The target is a ZPR1-type zinc finger domain-containing protein from a Candidatus Bathyarchaeota archaeon. Its site spans a set of β-strands rich in leucine and tyrosine, the neighbouring loops, and a helical stretch near the C-terminus. The binder is a nanobody, numbered sequentially along its chain rather than by an antibody convention.

Target sequence: MIKADEPGKYLAIKGLKKILVKAKHIIYFCVFPSRGGLSLAESAGEASLGLCPLCRRGDLRLSHAEEDLPGYGRVLLLTYKCEACGYKANDLIPLESRQPASYKAKIESVEDLKVKVVRASSGFIEIPELGVEIKPGPASEGYITNVEGLLVRIEEAASTLKGEGEAKGNLKAFLERLERAMRGDEAFTVIVKDPFGSSALLSEAPGKVEKQLLSREEAERLRRELVGVALEYR

Starting nanobody: QVQLVESGGGLVQPRGSLRLSCAASGFTLRIVLESWYRQAPGKEREMVSTIIDIFNRINYSDSVKGRFTISRDNAKNTVYLHMNSLKPEDTAVYYCNAYAMGRLPWGQGTQVTVSS

All structures here are models, and every effect on binding is computed from them rather than measured. Each step mutates the current lead, initially the starting nanobody, and is compared with it.

The first step, P105E in CDR3, is predicted to be neutral. The binder's Pro105 only grazes the target's Val227, and glutamate finds no lasting partner. The nanobody shifts, gaining some packing through its framework and CDR2 while CDR1 loosens its hold on the target's Leu49. These changes may offset each other, and the mutation is not kept.

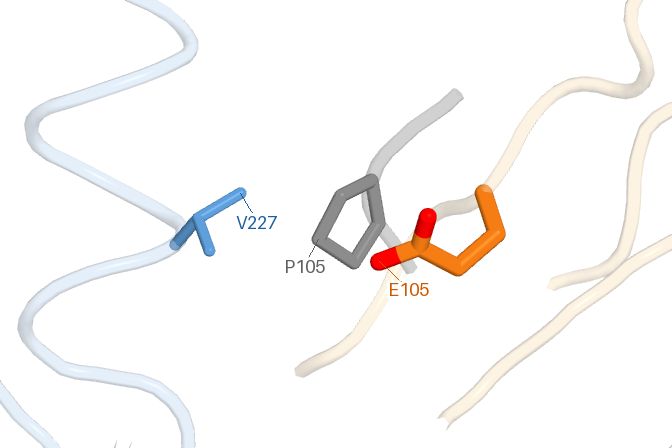
P105E beside the target's Val227, with the old side chain in gray, the new one in orange and target residues in blue. In every panel, a dashed line is a polar contact in that particular model; the text counts only contacts that most of the models share.

With F55N in CDR2, predicted binding is stronger. The binder's Phe55 lies against the target's His64 and Leu76, whereas the smaller asparagine keeps only His64. The binder's Ile52 now reaches the target's Leu76 and Leu95, and its Val32 meets Leu49, although a backbone hydrogen bond to Tyr80 is lost. Removing the bulky ring may let neighbouring side chains settle closer. This variant becomes the current lead.

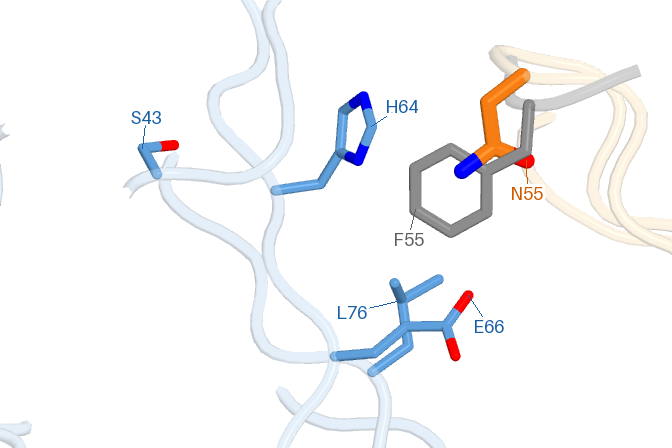
F55N with the target's Ser43, His64, Glu66 and Leu76.

Combining L29I and V32F in CDR1 with Y99I in CDR3 is expected to hurt. Ile29 touches the target's Pro53 in place of Leu49, Gly50 and Leu60, while Phe32 adds Tyr80 to the valine's contacts. Ile99 still packs on the target's Ile93 but gives up Leu78 and, having no hydroxyl, the hydrogen bond to Asp91. Losing the tyrosine is a plausible cause, but the mutations are not tested separately. All are discarded.

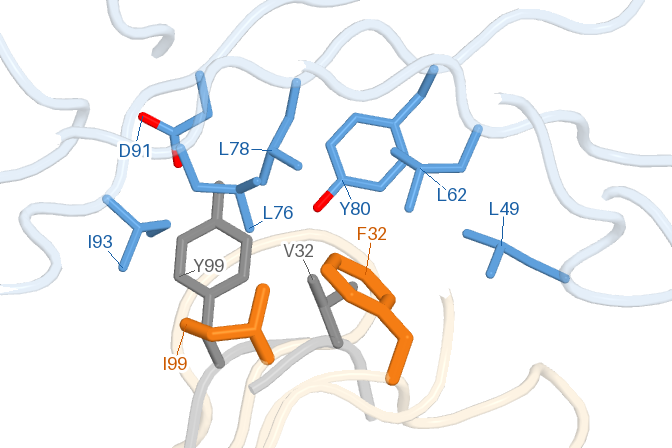
V32F and Y99I among the target's Leu49, Leu62, Leu78, Tyr80, Asp91 and Ile93.

Together, R30I, I52K and R103Y, one in each CDR, are predicted to weaken binding greatly. In the current lead, Arg30 forms a backbone hydrogen bond with the target's Leu49, Ile52 rests on Leu76 and Leu95, and Arg103 lies against Phe196. The variant cannot be placed reliably on the target, so there are no new contacts to interpret. A charged lysine between leucines could be costly, but no single mutation can be blamed, and the set is dropped.

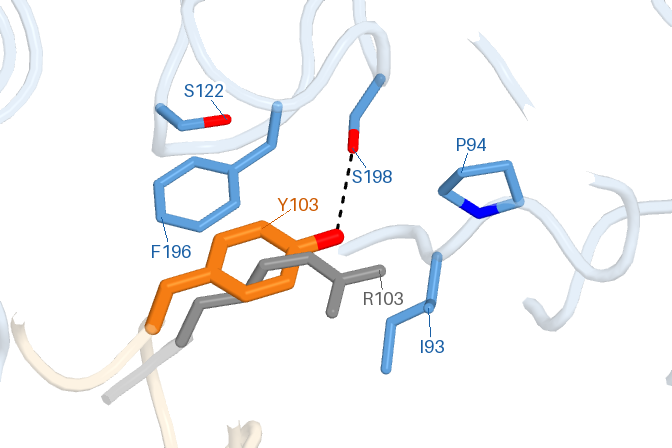
R103Y with the target's Ile93, Pro94, Ser122, Phe196 and Ser198.

G102F in CDR3 leaves predicted binding about the same. The binder's Gly102 has no persistent contact, and phenylalanine reaches the target's Ala230 and Tyr233. This added packing near the C-terminus brings no evident benefit, so glycine stays.

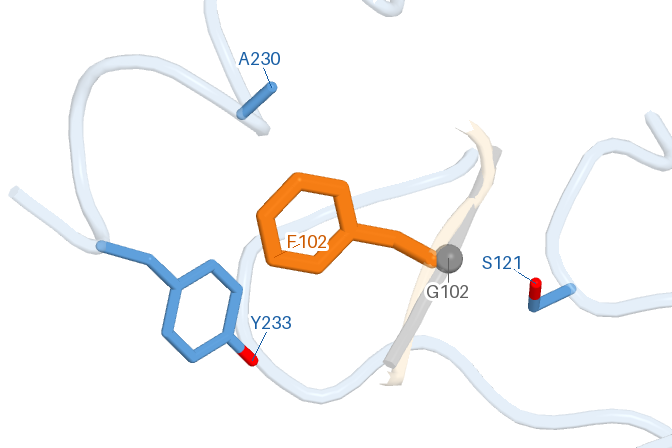
G102F near the target's Ser121, Ala230 and Tyr233.

The CDR2 mutation I54V is predicted to be neutral. Valine is a carbon shorter than isoleucine, yet touches the same target residues, Ala47, Leu62 and His64. Either branched side chain seems able to cover this patch, and the current lead keeps Ile54.

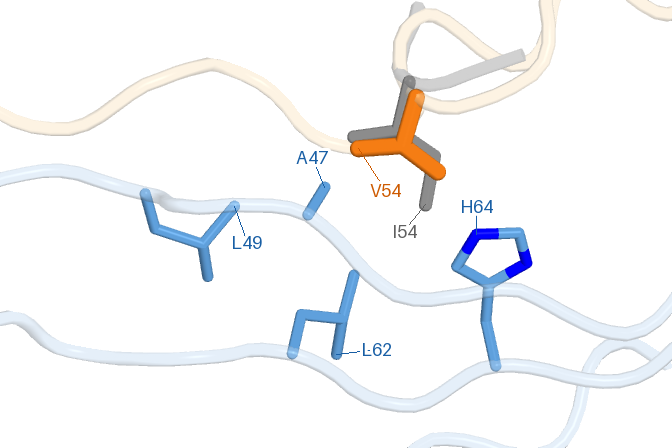
I54V with the target's Ala47, Leu49, Leu62 and His64.

R57Y, also in CDR2, is predicted to strengthen binding. The binder's Arg57 forms a salt bridge with the target's Glu66, but also sits near the like-charged Arg74. Tyrosine leaves both behind, packing on the target's Leu95 and hydrogen bonding to its backbone. The nanobody shifts, giving up some CDR2 contacts while its Glu44 and Arg45 engage the target's Arg223 and its Asn97 meets Phe196. The gain may come from the new placement as well as from relieved repulsion. Tyr57 joins the current lead.

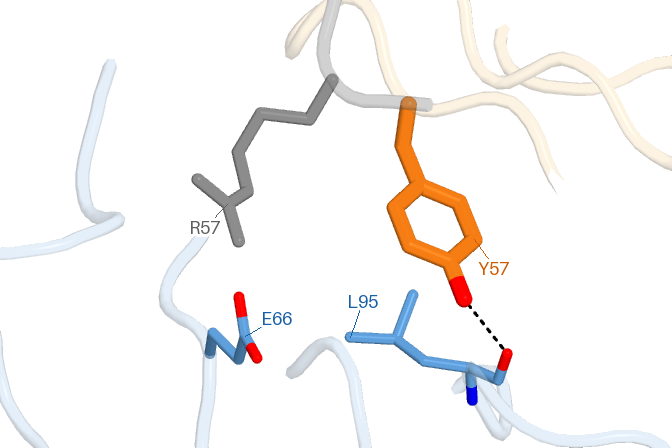
R57Y with the target's Glu66 and Leu95.

Predicted binding is weaker with R30K in CDR1. Lysine preserves the positive charge, the packing on the target's Leu49 and the backbone hydrogen bond to it, so local contacts do not explain the result. Farther away, the binder's Arg103 loses a backbone hydrogen bond with the target's Val229, while its Tyr99 gains packing on Tyr80. Arg30 is retained.

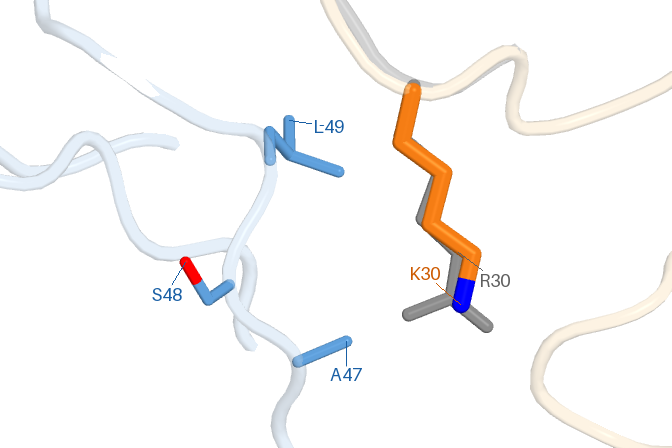
R30K beside the target's Ala47, Ser48 and Leu49.

N97V, at the base of CDR3, is predicted to be strongly deleterious. The binder's Asn97 rests against the target's Phe196, and valine, though more hydrophobic, makes no stable contact. The binder also loses its salt bridge to Arg223 and hydrogen bonds to Tyr80 and Val229. Such scattered losses suggest that asparagine helps position the loop and the framework beside it. The mutation is rejected.

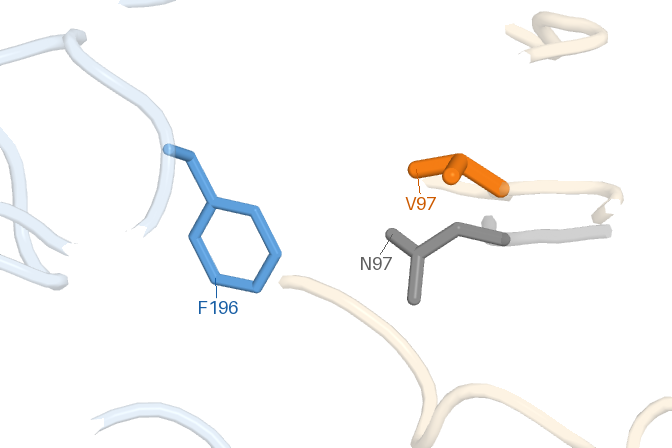
N97V beside the target's Phe196.

The combination of L33K in CDR1, N55I in CDR2 and L104Y in CDR3 is expected to help. Lys33 packs on the target's Ile93 as leucine does, presumably through its aliphatic stem. Ile55 sits against His64 and Leu76, which asparagine only brushes in the current lead. Where Leu104 touches the target's Val229, tyrosine lies among Ser121, Ser122, Phe196 and Leu226 and hydrogen bonds to Ser121.

A ring bearing a hydroxyl suits that partly polar, partly hydrophobic pocket, although this step cannot divide the credit. The binder's Arg103 also gains contacts with the target's Pro138 and Ala230, while its Glu44 loses the salt bridge to Arg223. All three mutations enter the current lead.

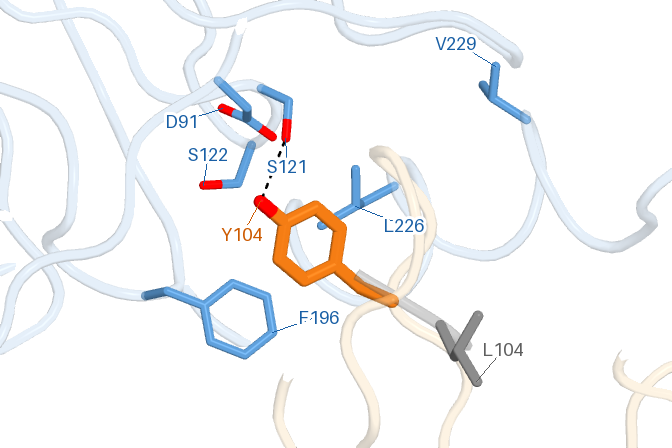
L104Y among the target's Ser121, Ser122, Phe196, Leu226 and Val229.

R103K in CDR3 makes no appreciable difference to predicted binding. Lysine keeps the arginine's hydrogen bond to the backbone of the target's Pro138, but not its packing on Pro138 and Ala230. That packing appears dispensable. With nothing gained, Arg103 remains.

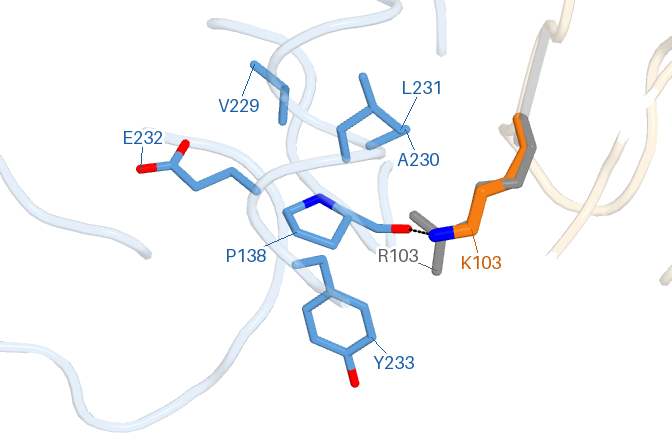
R103K near the target's Pro138, Val229, Ala230 and Tyr233.

For L29K in CDR1, the predicted effect is neutral. The binder's Leu29 covers the target's Leu49, Gly50, Pro53 and Leu60, whereas lysine touches only Leu49. The binder's Arg30 also lets go of Leu49, and its Val32 of Leu62. The contacts do not explain why these losses cost so little. The current lead is unchanged.

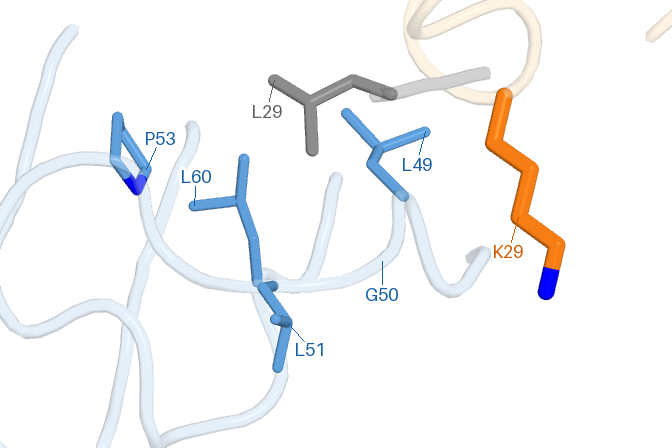
L29K with the target's Leu49, Gly50, Pro53 and Leu60.

Introducing T28L and L29I in CDR1 with I55L in CDR2 neither strengthens nor weakens predicted binding. Thr28 skims the target's Leu49 and Leu51, while leucine there reaches Pro53. Ile29 keeps the leucine's contacts apart from Gly50, and Leu55 keeps His64 and Leu76. The binder's Glu44 regains its salt bridge to the target's Arg223, but Tyr104 loses packing on Ser121. These aliphatic side chains seem to cover much the same surface, and none is adopted.

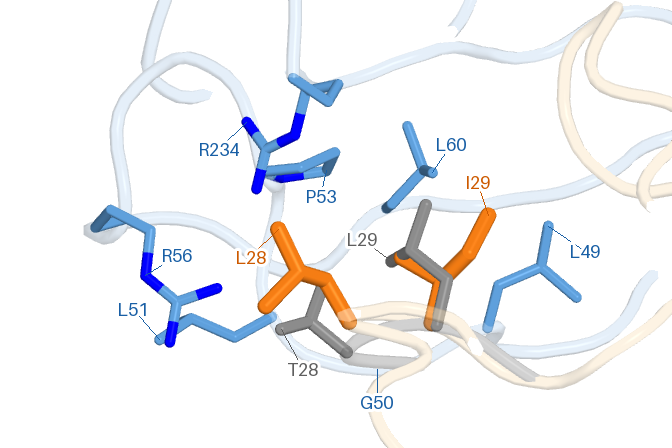
T28L and L29I near the target's Leu49, Leu51, Pro53 and Leu60.

On its own, R30I in CDR1 is predicted to weaken binding. Isoleucine still packs on the target's Leu49, but the backbone hydrogen bond disappears. The binder's Leu29 also leaves Gly50 and Leu60, and its Val32 leaves Leu62. A β-branched residue may disturb the loop, yet the bond cannot be the whole explanation, since lysine keeps it and also fares worse. Arginine itself seems preferred, and it stays.

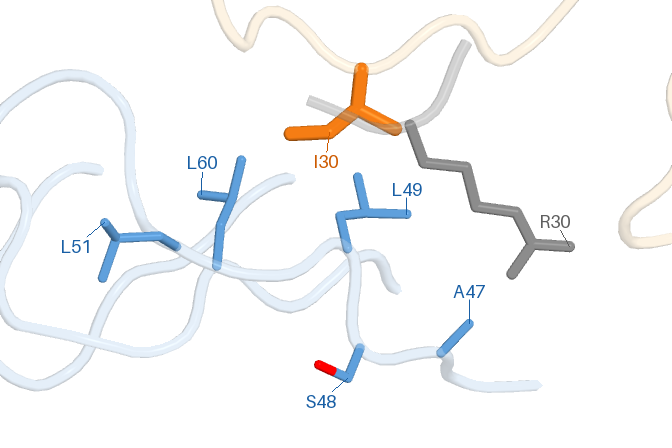
R30I beside the target's Ala47, Ser48, Leu49 and Leu60.

G102K in CDR3 is predicted to be neutral. Glycine makes only glancing contact with the target's Asp91, Ser121 and Ser140. Lysine packs against them, hydrogen bonds to the Ser140 backbone and forms a salt bridge with Glu141. Meanwhile, the binder's Arg103 loses its hydrogen bond to Pro138 and its contact with Ala230, and Tyr104 loses packing on Ser121. The new contacts may simply replace those of the neighbours, and the mutation is set aside.

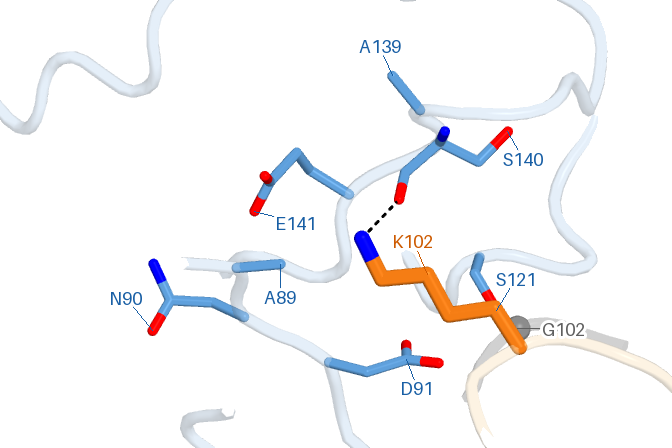
G102K with the target's Asp91, Ser121, Ser140 and Glu141.

With F27Y and L29Y in CDR1 and Y104R in CDR3, predicted binding is much weaker. Position 27 makes no lasting contact either way, Tyr29 keeps the leucine's partners, and the binder's Thr28 gains hydrogen bonds to the target's Leu51. Arg104 still hydrogen bonds to Ser121 and adds a salt bridge with Asp91, but no longer packs on Ser121 or Leu226. The binder's Tyr37 and Val32 lose the target's Phe196 and Leu62, respectively. Arginine may fill the pocket less well than a ring, though its effect is not isolated. The set is discarded.

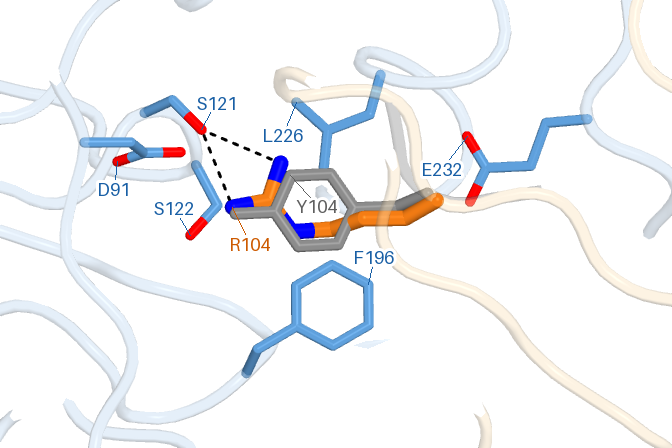
Y104R among the target's Asp91, Ser121, Ser122, Phe196 and Leu226.

The best design overall carries L33K, F55I (by way of asparagine), R57Y and L104Y. Its predicted binding is much stronger than that of the starting nanobody, and its interface is modelled with confidence.

Final nanobody: QVQLVESGGGLVQPRGSLRLSCAASGFTLRIVKESWYRQAPGKEREMVSTIIDIINYINYSDSVKGRFTISRDNAKNTVYLHMNSLKPEDTAVYYCNAYAMGRYPWGQGTQVTVSS

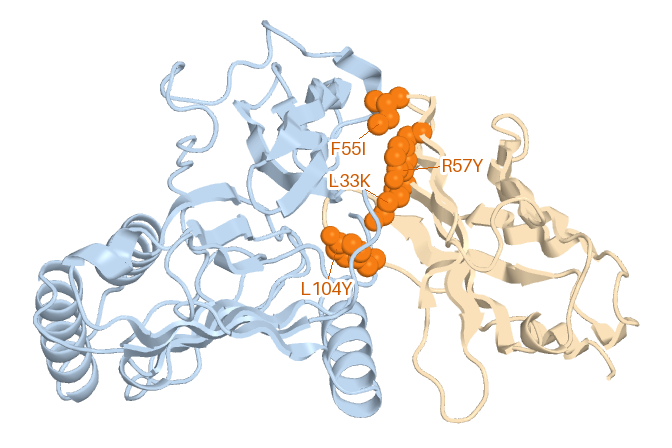
The final complex, with the target in pale blue, the binder in pale orange and side chains that differ from the start as orange spheres.

Against this target, the predictions favor hydrophobic cover of the strands, combined with well-placed hydrogen bonds. In CDR3, Tyr99 packs on the target's Leu78 and Ile93 and bonds to Tyr80 and Asp91, while Met101 covers Pro53, Leu60 and Tyr87, although neither is tested alone. The binder's Asn97, Tyr104 and Trp106 gather around the target's Phe196, with asparagine clearly preferred to valine at 97 and a hydroxyl-bearing ring at 104 suiting the pocket beside Ser121.

In CDR1, the predictions favor arginine at 30, against the target's Leu49. In CDR2, they favor tyrosine at 57, against Leu95, and side chains smaller than phenylalanine at 55, by His64 and Leu76. Binder positions 29, 54, 102 and 103 tolerate some variation with no predicted gain. The changes to avoid are replacing Arg30, even with lysine, placing valine at 97, and returning arginine to 57 near the target's Arg74. Removing Tyr99 or Tyr104 also looks risky, even when the replacement offers a salt bridge, though that evidence comes only from combined mutations.